The starting design was a 126-residue nanobody (VHH) directed at a DUF3343 domain-containing protein from Proteocatella. All structures and binding outcomes described here came from a structure prediction model, and none was measured.

Target sequence: MYLISFKSTHHAMMMEMKVKEKNLKALTIPTPRAISNSCGMSIKLMEEVELEKLVEIVEKEDLKILGIFKVGDNTLEMVYEGR

Starting binder sequence: QVQLVESGGGLVQAGGSLRLSCAVSGRTSSDLSVGWFRQAPGKEREFVAGIYANSDLTYVADSAKGRFTISRDNAKNSVYLQMDSLKPEDTALYYCAARTSSNRYRPFLPERMEYWGQGTQVTVSS

Structure prediction before any mutation:
Amino acid sequence: MYLISFKSTHHAMMMEMKVKEKNLKALTIPTPRAISNSCGMSIKLMEEVELEKLVEIVEKEDLKILGIFKVGDNTLEMVYEGR
Amino acid sequence: QVQLVESGGGLVQAGGSLRLSCAVSGRTSSDLSVGWFRQAPGKEREFVAGIYANSDLTYVADSAKGRFTISRDNAKNSVYLQMDSLKPEDTALYYCAARTSSNRYRPFLPERMEYWGQGTQVTVSS
């Protein structure tokens, strides 16, 4: 399952709207400290979604992210670099 | 040509600290994603910590979290790995590696790193 961390709350809210539009199950959570010590918001996908589909949304909407991460047992691996 | 030169390795007792340096030449270090990797004898090379191109974002492997800190000094064109609370299992050959942001997928996979240093030995005695 993937987690997308955003540089701004505005972009996190835009992503939240997009996941609802596409009928994707997701939770909005505070950005884990493993990713950033700053306050921030992230969207955690609660179902299997292809990474390429998430990248397409982020790029088409020009959302500024810290990255896309794969969530595992006690692990967060960056699978797509932010800009 | 980008070159990476590690330094700062050595012998240290458990609980001690070391700072590894990765001097970057041939390109501005801030244009590169720079990672530290390590390989113990008989084990596969593993990611330790990384700092992303054009950002302050860092990523530290779970085995090193809370103990290791990665940073960049743009004035010295260098990346540092501060290792605190060292354990015998941290004993390994530590490599600095770097890549450009031309491919944004999985930035710290060893096979995707474009430049490698020669490595610096860290030995932690009990």

Residues were numbered sequentially along each chain, not by an antibody scheme. The binder's CDR3 lay along the target strand running from Leu76 to Glu81, with binder Arg104 and Arg106 making backbone hydrogen bonds to target Glu81 and Val79, respectively. Binder Tyr105 rested against target Leu51, Val55 and Tyr80, and binder Pro107 against target Met78 and Glu81. CDR2 contributed Tyr52, Leu57 and Tyr59. Each round mutated the best design so far, called the reference, and was judged against it.

In round 1, the p.Arg104Asp variant was predicted to lose much of its affinity. In the reference, Arg104 formed a salt bridge with target Glu59, hydrogen-bonded to target Tyr80, and lay along target Tyr80, Glu81 and Arg83. The variant could not be placed reliably. Aspartate is short and negative, so it probably gave up that packing while facing repulsion from the target's glutamates.

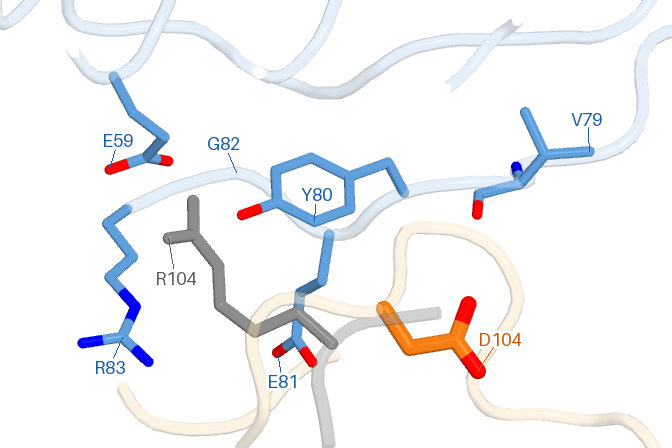
Binder p.Arg104Asp overlaid on the reference pose near target Glu59, Tyr80 and Glu81, with the old side chain in gray, the new one in orange and target residues in blue. These views use one predicted model apiece and draw its polar contacts as dashes; the discussion ignores those that don't recur across predictions.

Round 2 introduced p.Glu114Asp, and all told the variant was predicted to bind the target about as well as before. Neither acid made a lasting target contact from this CDR3 position, which plausibly explained why shortening the side chain mattered little. The reference was kept.

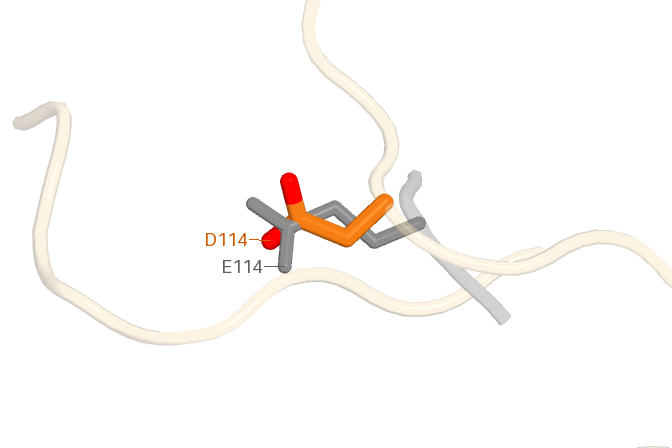
Binder p.Glu114Asp, with no target residue near enough to be drawn.

In round 3, the modeled complex suggested that p.Pro107Arg loosened binding. Pro107 had sat against target Met78 and Glu81, whereas the arginine variant had no well-defined position on the target. A compact ring that restrains the CDR3 backbone may have been worth more here than a positive charge near target Glu81.

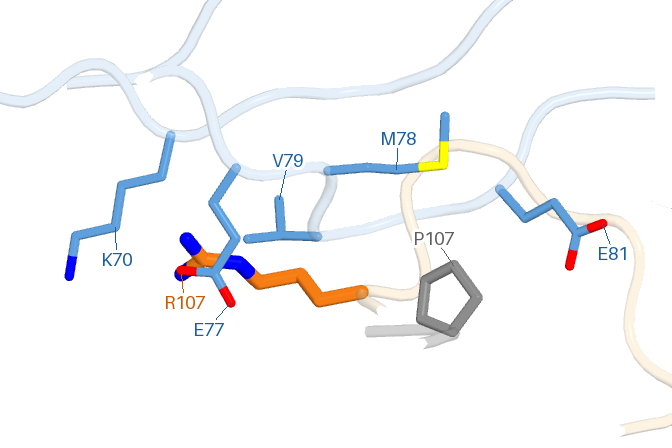
Binder p.Pro107Arg overlaid on the reference pose beside target Glu77, Met78 and Glu81.

The round 4 mutation, p.Arg104Phe, was expected to weaken the complex. No dependable arrangement emerged for the variant. Phenylalanine offers a broad packing surface, but its side chain can replace neither the salt bridge to target Glu59 nor the hydrogen bond to target Tyr80, so bulk alone seemed insufficient.

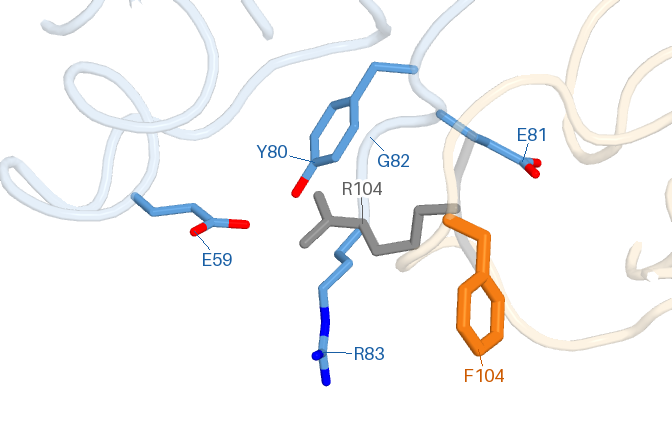
Binder p.Arg104Phe with target Glu59, Tyr80, Glu81 and Arg83.

Modeling in round 5 suggested that, upon p.Tyr52Gly, the binder gained affinity. The CDR2 tyrosine had leaned on target Met78 and Glu81, while glycine only grazed the latter. Lost contact did not explain the gain, although removing the large ring may have let the loop settle differently. This variant became the reference.

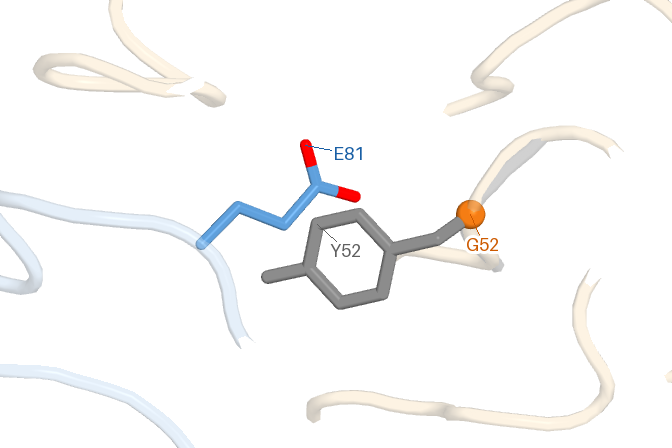
Binder p.Tyr52Gly beside target Glu81, with the earlier binder overlaid on the new pose.

In round 6, the p.Leu57Thr+p.Pro107Trp variant suffered a large loss of predicted affinity. Binder Leu57 had been touching target Leu66 and Gly82, and binder Pro107 target Met78, Val79 and Glu81. The variant's placement was uncertain. Threonine offers less nonpolar surface than leucine, and tryptophan could have crowded the target strand, but their effects could not be separated.

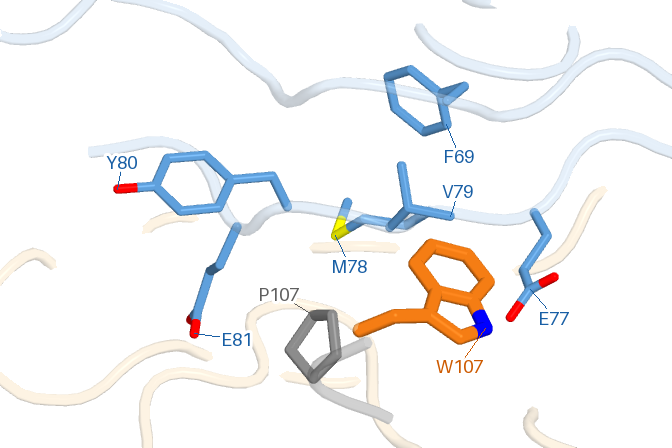
Binder p.Pro107Trp overlaid on the reference pose near target Met78, Val79 and Glu81.

Round 7 applied p.Pro107Arg to the Gly52 reference, and the variant was predicted to bind the target much more weakly. Proline had fitted against target Met78, Val79 and Glu81, and with arginine the model again found no convincing fit. Removing the tyrosine at binder position 52 had apparently not made a long, charged residue acceptable at 107.

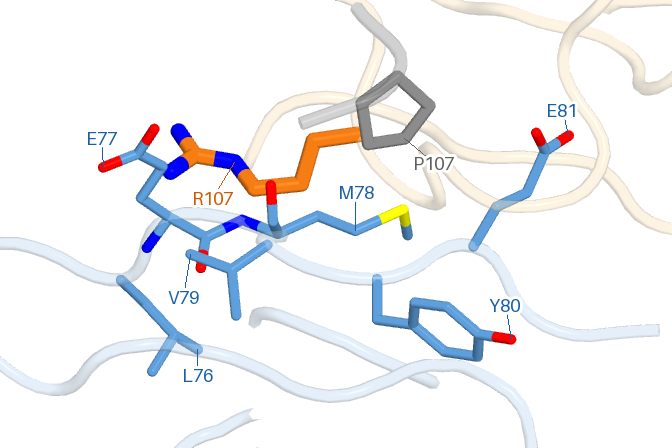
Binder p.Pro107Arg overlaid on the reference pose along target Leu76 to Glu81.

In round 8, the model suggested that p.Leu57Asp+p.Tyr105Leu greatly loosened binding. Binder Leu57 had contacted target Leu66 and Gly82, while binder Tyr105 covered target Leu51, Val55 and Tyr80, where helix met strand. The new contacts could not be established. A charge beside target Leu66, the loss of aromatic cover, or both could have been responsible.

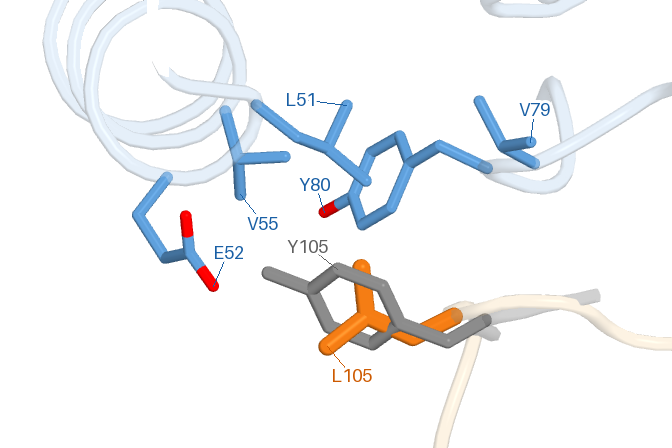
Binder p.Tyr105Leu with target Leu51, Val55 and Tyr80.

The round 9 mutation, p.Arg106Tyr, was expected to strengthen the complex. Arginine had formed a salt bridge with target Glu77. Tyrosine instead lay against target Glu77 and Val79, keeping the backbone hydrogen bond to the latter. Exposed salt bridges often contribute little because water competes for both charges, and a ring covering the strand may have served better. Tyr106 joined Gly52 in the reference.

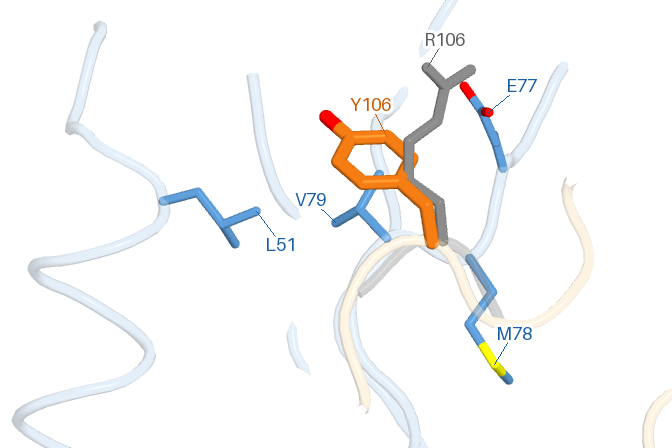
Binder p.Arg106Tyr with target Leu51, Glu77, Met78 and Val79.

Modeling in round 10 suggested that, upon p.Arg104His+p.Tyr106Phe, the binder lost a great deal of affinity. No trustworthy pose was obtained. Histidine, shorter than arginine and mostly neutral, was unlikely to keep the salt bridge to target Glu59, while phenylalanine retained the ring that had met target Glu77 and Val79. Earlier rounds made position 104 the likelier cause, but neither mutation was tested alone.

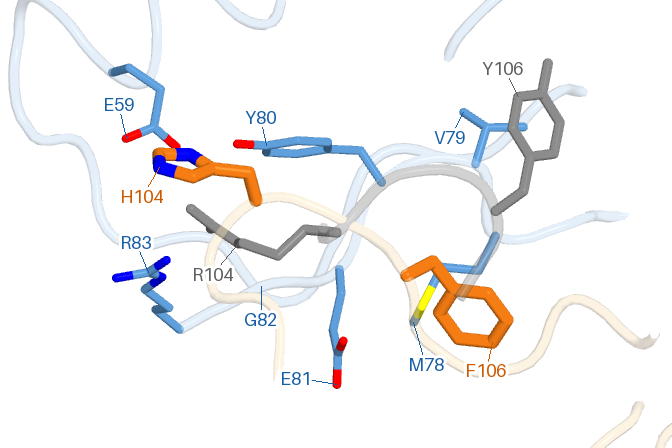
Binder p.Arg104His+p.Tyr106Phe overlaid on the reference pose near target Glu59, Val79, Tyr80 and Glu81.

In round 11, the p.Gly52Leu+p.Tyr59Phe variant was predicted to gain affinity. Where glycine had only brushed target Glu81, leucine nestled against target Met78 and Glu81. Binder Tyr59 by then contacted target Phe69 and Met78, whereas phenylalanine reached target Ala34, Ile35, Phe69, Leu76 and Glu77. New backbone hydrogen bonds joined binder Thr58 to target Ser36 and binder Val60 to target Ala34, and the binder's framework residue Asp62 met target Asn74. Dropping the hydroxyl may have suited this largely nonpolar patch, and leucine may have filled space without a rigid ring, but the credit belonged to the pair. Both were carried forward.

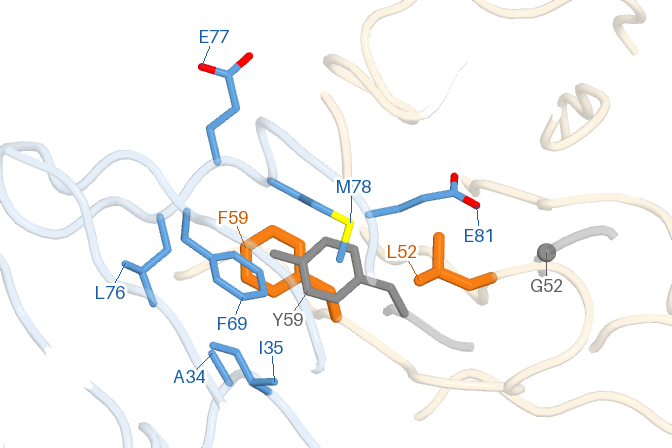
Binder p.Gly52Leu+p.Tyr59Phe with target Ala34, Ile35, Phe69, Leu76, Met78 and Glu81.

Round 12 introduced p.Leu57Ile, and all told the variant was predicted to bind the target far more strongly. Leucine had touched only target Leu66 in this reference, while isoleucine also reached Gly82 and Arg83 at the target's C-terminus. Binder Ser55 gained contact with target Arg83, and binder Asp62 met target Thr75 and hydrogen-bonded to its backbone. Since leucine and isoleucine are isomers, shape was the likely cause, with branching nearer the backbone perhaps seating CDR2 better. This variant became the reference.

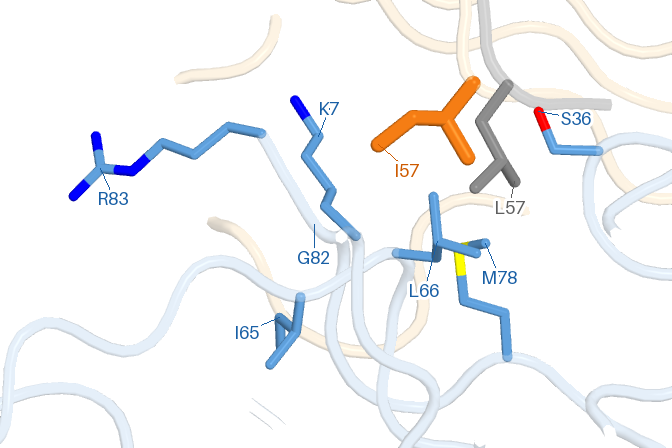
Binder p.Leu57Ile with target Leu66, Met78, Gly82 and Arg83.

In round 13, the modeled complex suggested that p.Tyr106His left binding essentially unchanged. Histidine kept the packing and backbone hydrogen bond with target Val79 but no longer touched target Glu77, and binder Phe108 lost contact with target Met78. A smaller ring over target Val79 thus seemed sufficient. The reference retained Tyr106.

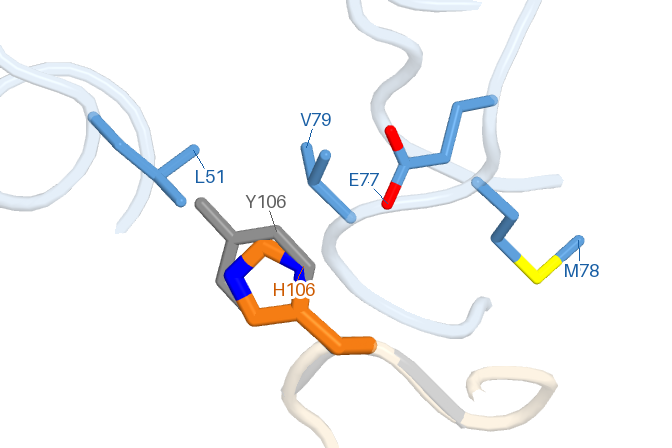
Binder p.Tyr106His with target Glu77, Met78 and Val79.

The round 14 mutation, p.Ile57Met, was expected to weaken the complex severely. Methionine still touched target Leu66 but exchanged target Gly82 and Arg83 for Phe69 and Met78. Binder Ser55 parted from target Arg83, and hydrogen bonds from binder Thr58 to target Ser36 and from binder Asp62 to target Thr75 were lost. A new one from the backbone of binder Ser101 to target Arg83 evidently did not compensate. The longer, unbranched side chain probably shifted its neighbors.

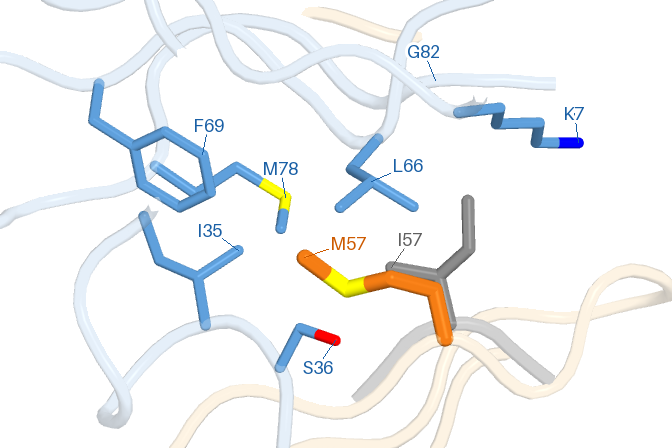
Binder p.Ile57Met with target Ser36, Leu66, Phe69, Met78 and Gly82.

Modeling in round 15 suggested that, upon p.Arg104Ile, the binder's affinity fell sharply. Of arginine's interactions, isoleucine kept only the backbone pairing with target Glu81, giving up target Glu59, Tyr80 and Arg83. The losses extended to CDR2, where Ser55 left target Arg83, Ile57 left target Gly82, and Thr58 lost its backbone pairing with target Ser36. Arginine's reach and charge therefore appeared to help position the whole binder.

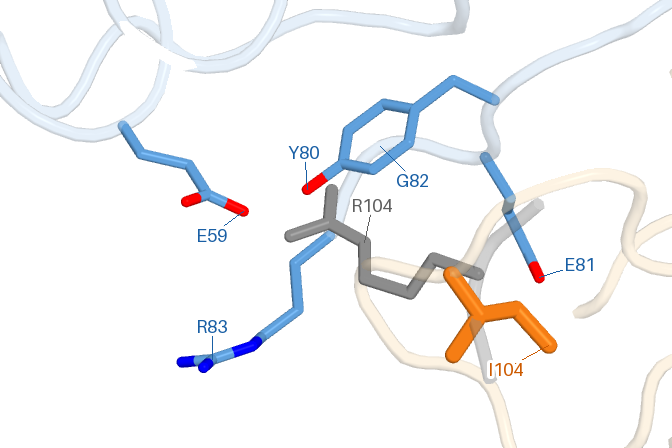
Binder p.Arg104Ile with target Glu59, Tyr80, Glu81 and Arg83.

In round 16, the p.Phe59Pro variant was predicted to lose affinity by a wide margin. Binder Phe59 had spanned target Ala34, Ile35, Phe69, Leu76, Glu77 and Met78, of which proline reached only Met78. Binder Thr58 lost its hydrogen bonds to target Ser36, and binder Ser55 its contact with target Arg83. Proline probably both left the patch uncovered and distorted the adjoining backbone.

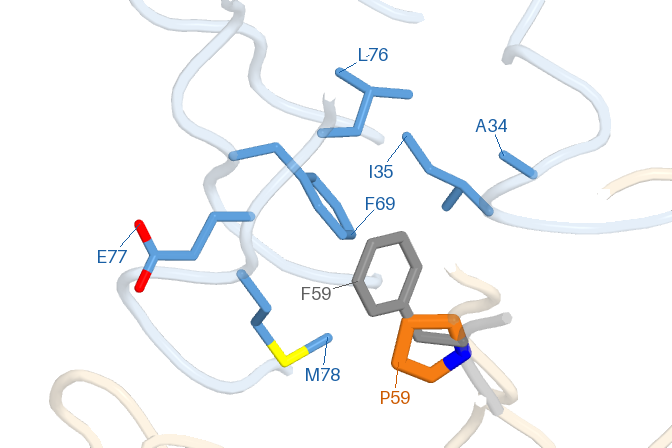
Binder p.Phe59Pro with target Ala34, Ile35, Phe69, Leu76 and Met78.

In round 17, the modeled complex suggested that p.Thr58Ile+p.Phe59Met loosened binding. The backbone of binder Thr58 had hydrogen-bonded to target Ser36, whereas isoleucine merely skimmed target Ile35. Methionine kept only target Phe69 and Leu76 from phenylalanine's patch. Binder Ser55, Asp62 and Phe108 also lost their packing against target Arg83, Thr75 and Met78, respectively. A flexible chain may have been a poor substitute for the ring, though either mutation could have contributed.

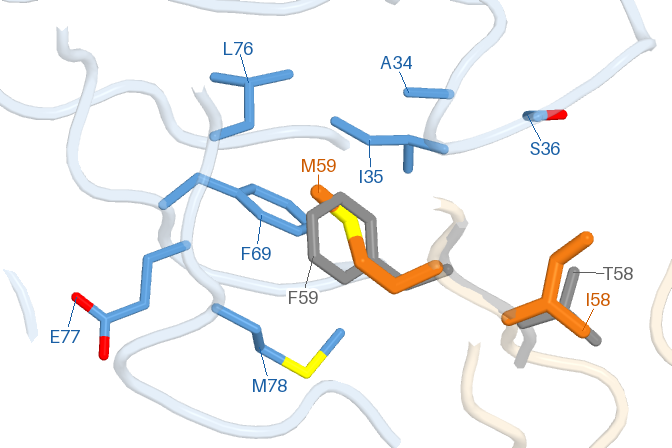
Binder p.Thr58Ile+p.Phe59Met with target Ile35, Ser36, Phe69 and Leu76.

The round 18 mutation, p.Leu52Lys, was expected to weaken the complex greatly. Leucine had rested on target Met78 and Glu81, and the lysine variant could not be positioned with any certainty. Although lysine might have paired with that glutamate, the cost of burying a charge beside the methionine plausibly outweighed any attraction. Leu52 was retained.

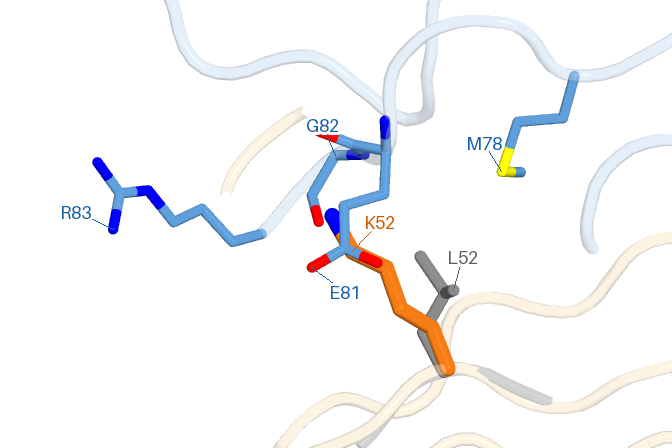
Binder p.Leu52Lys overlaid on the reference pose near target Met78, Glu81 and Arg83.

The best design overall was the round 12 variant, which differed from the start by p.Tyr52Leu+p.Leu57Ile+p.Tyr59Phe+p.Arg106Tyr. It was predicted to bind far more strongly than the starting design, and its interface was modeled with confidence.

Final binder sequence: QVQLVESGGGLVQAGGSLRLSCAVSGRTSSDLSVGWFRQAPGKEREFVAGILANSDITFVADSAKGRFTISRDNAKNSVYLQMDSLKPEDTALYYCAARTSSNRYYPFLPERMEYWGQGTQVTVSS

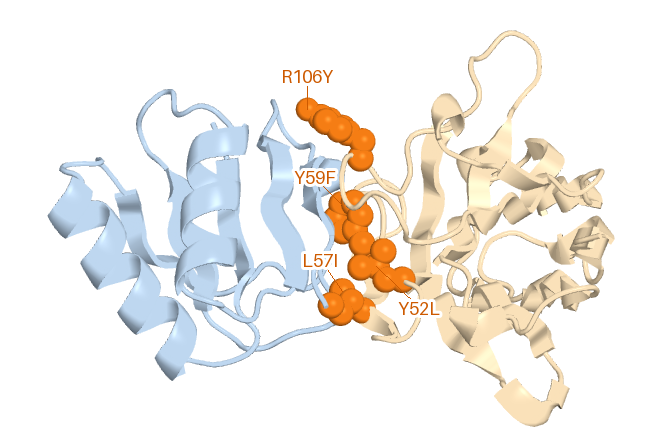
The whole final complex, with the target in pale blue, the binder in pale orange and the side chains that differ from the start as orange spheres.

Taken together, the predictions favored a binder whose CDR3 paired with the target backbone at Val79 and Glu81. In that loop they favored arginine at 104, reaching target Glu59 and Tyr80, and proline at 107 against target Met78. At 106 they favored a ring over target Val79, with tyrosine and histidine performing alike. Binder Tyr105 covered target Leu51, Val55 and Tyr80, although its importance was never tested alone.

In CDR2, the predictions favored nonpolar side chains of particular shapes. Isoleucine at 57, against target Leu66 and the C-terminus, far outperformed both leucine and methionine. Leucine at 52 beside target Met78 was favored jointly with phenylalanine at 59 over target Ile35, Phe69 and Leu76, with the flanking binder backbone bonded to target Ala34 and Ser36. The predictions argued against acidic or hydrophobic replacements for binder Arg104, against proline at 59, and against lysine at 52 or arginine at 107, despite the nearby negative charge of target Glu81.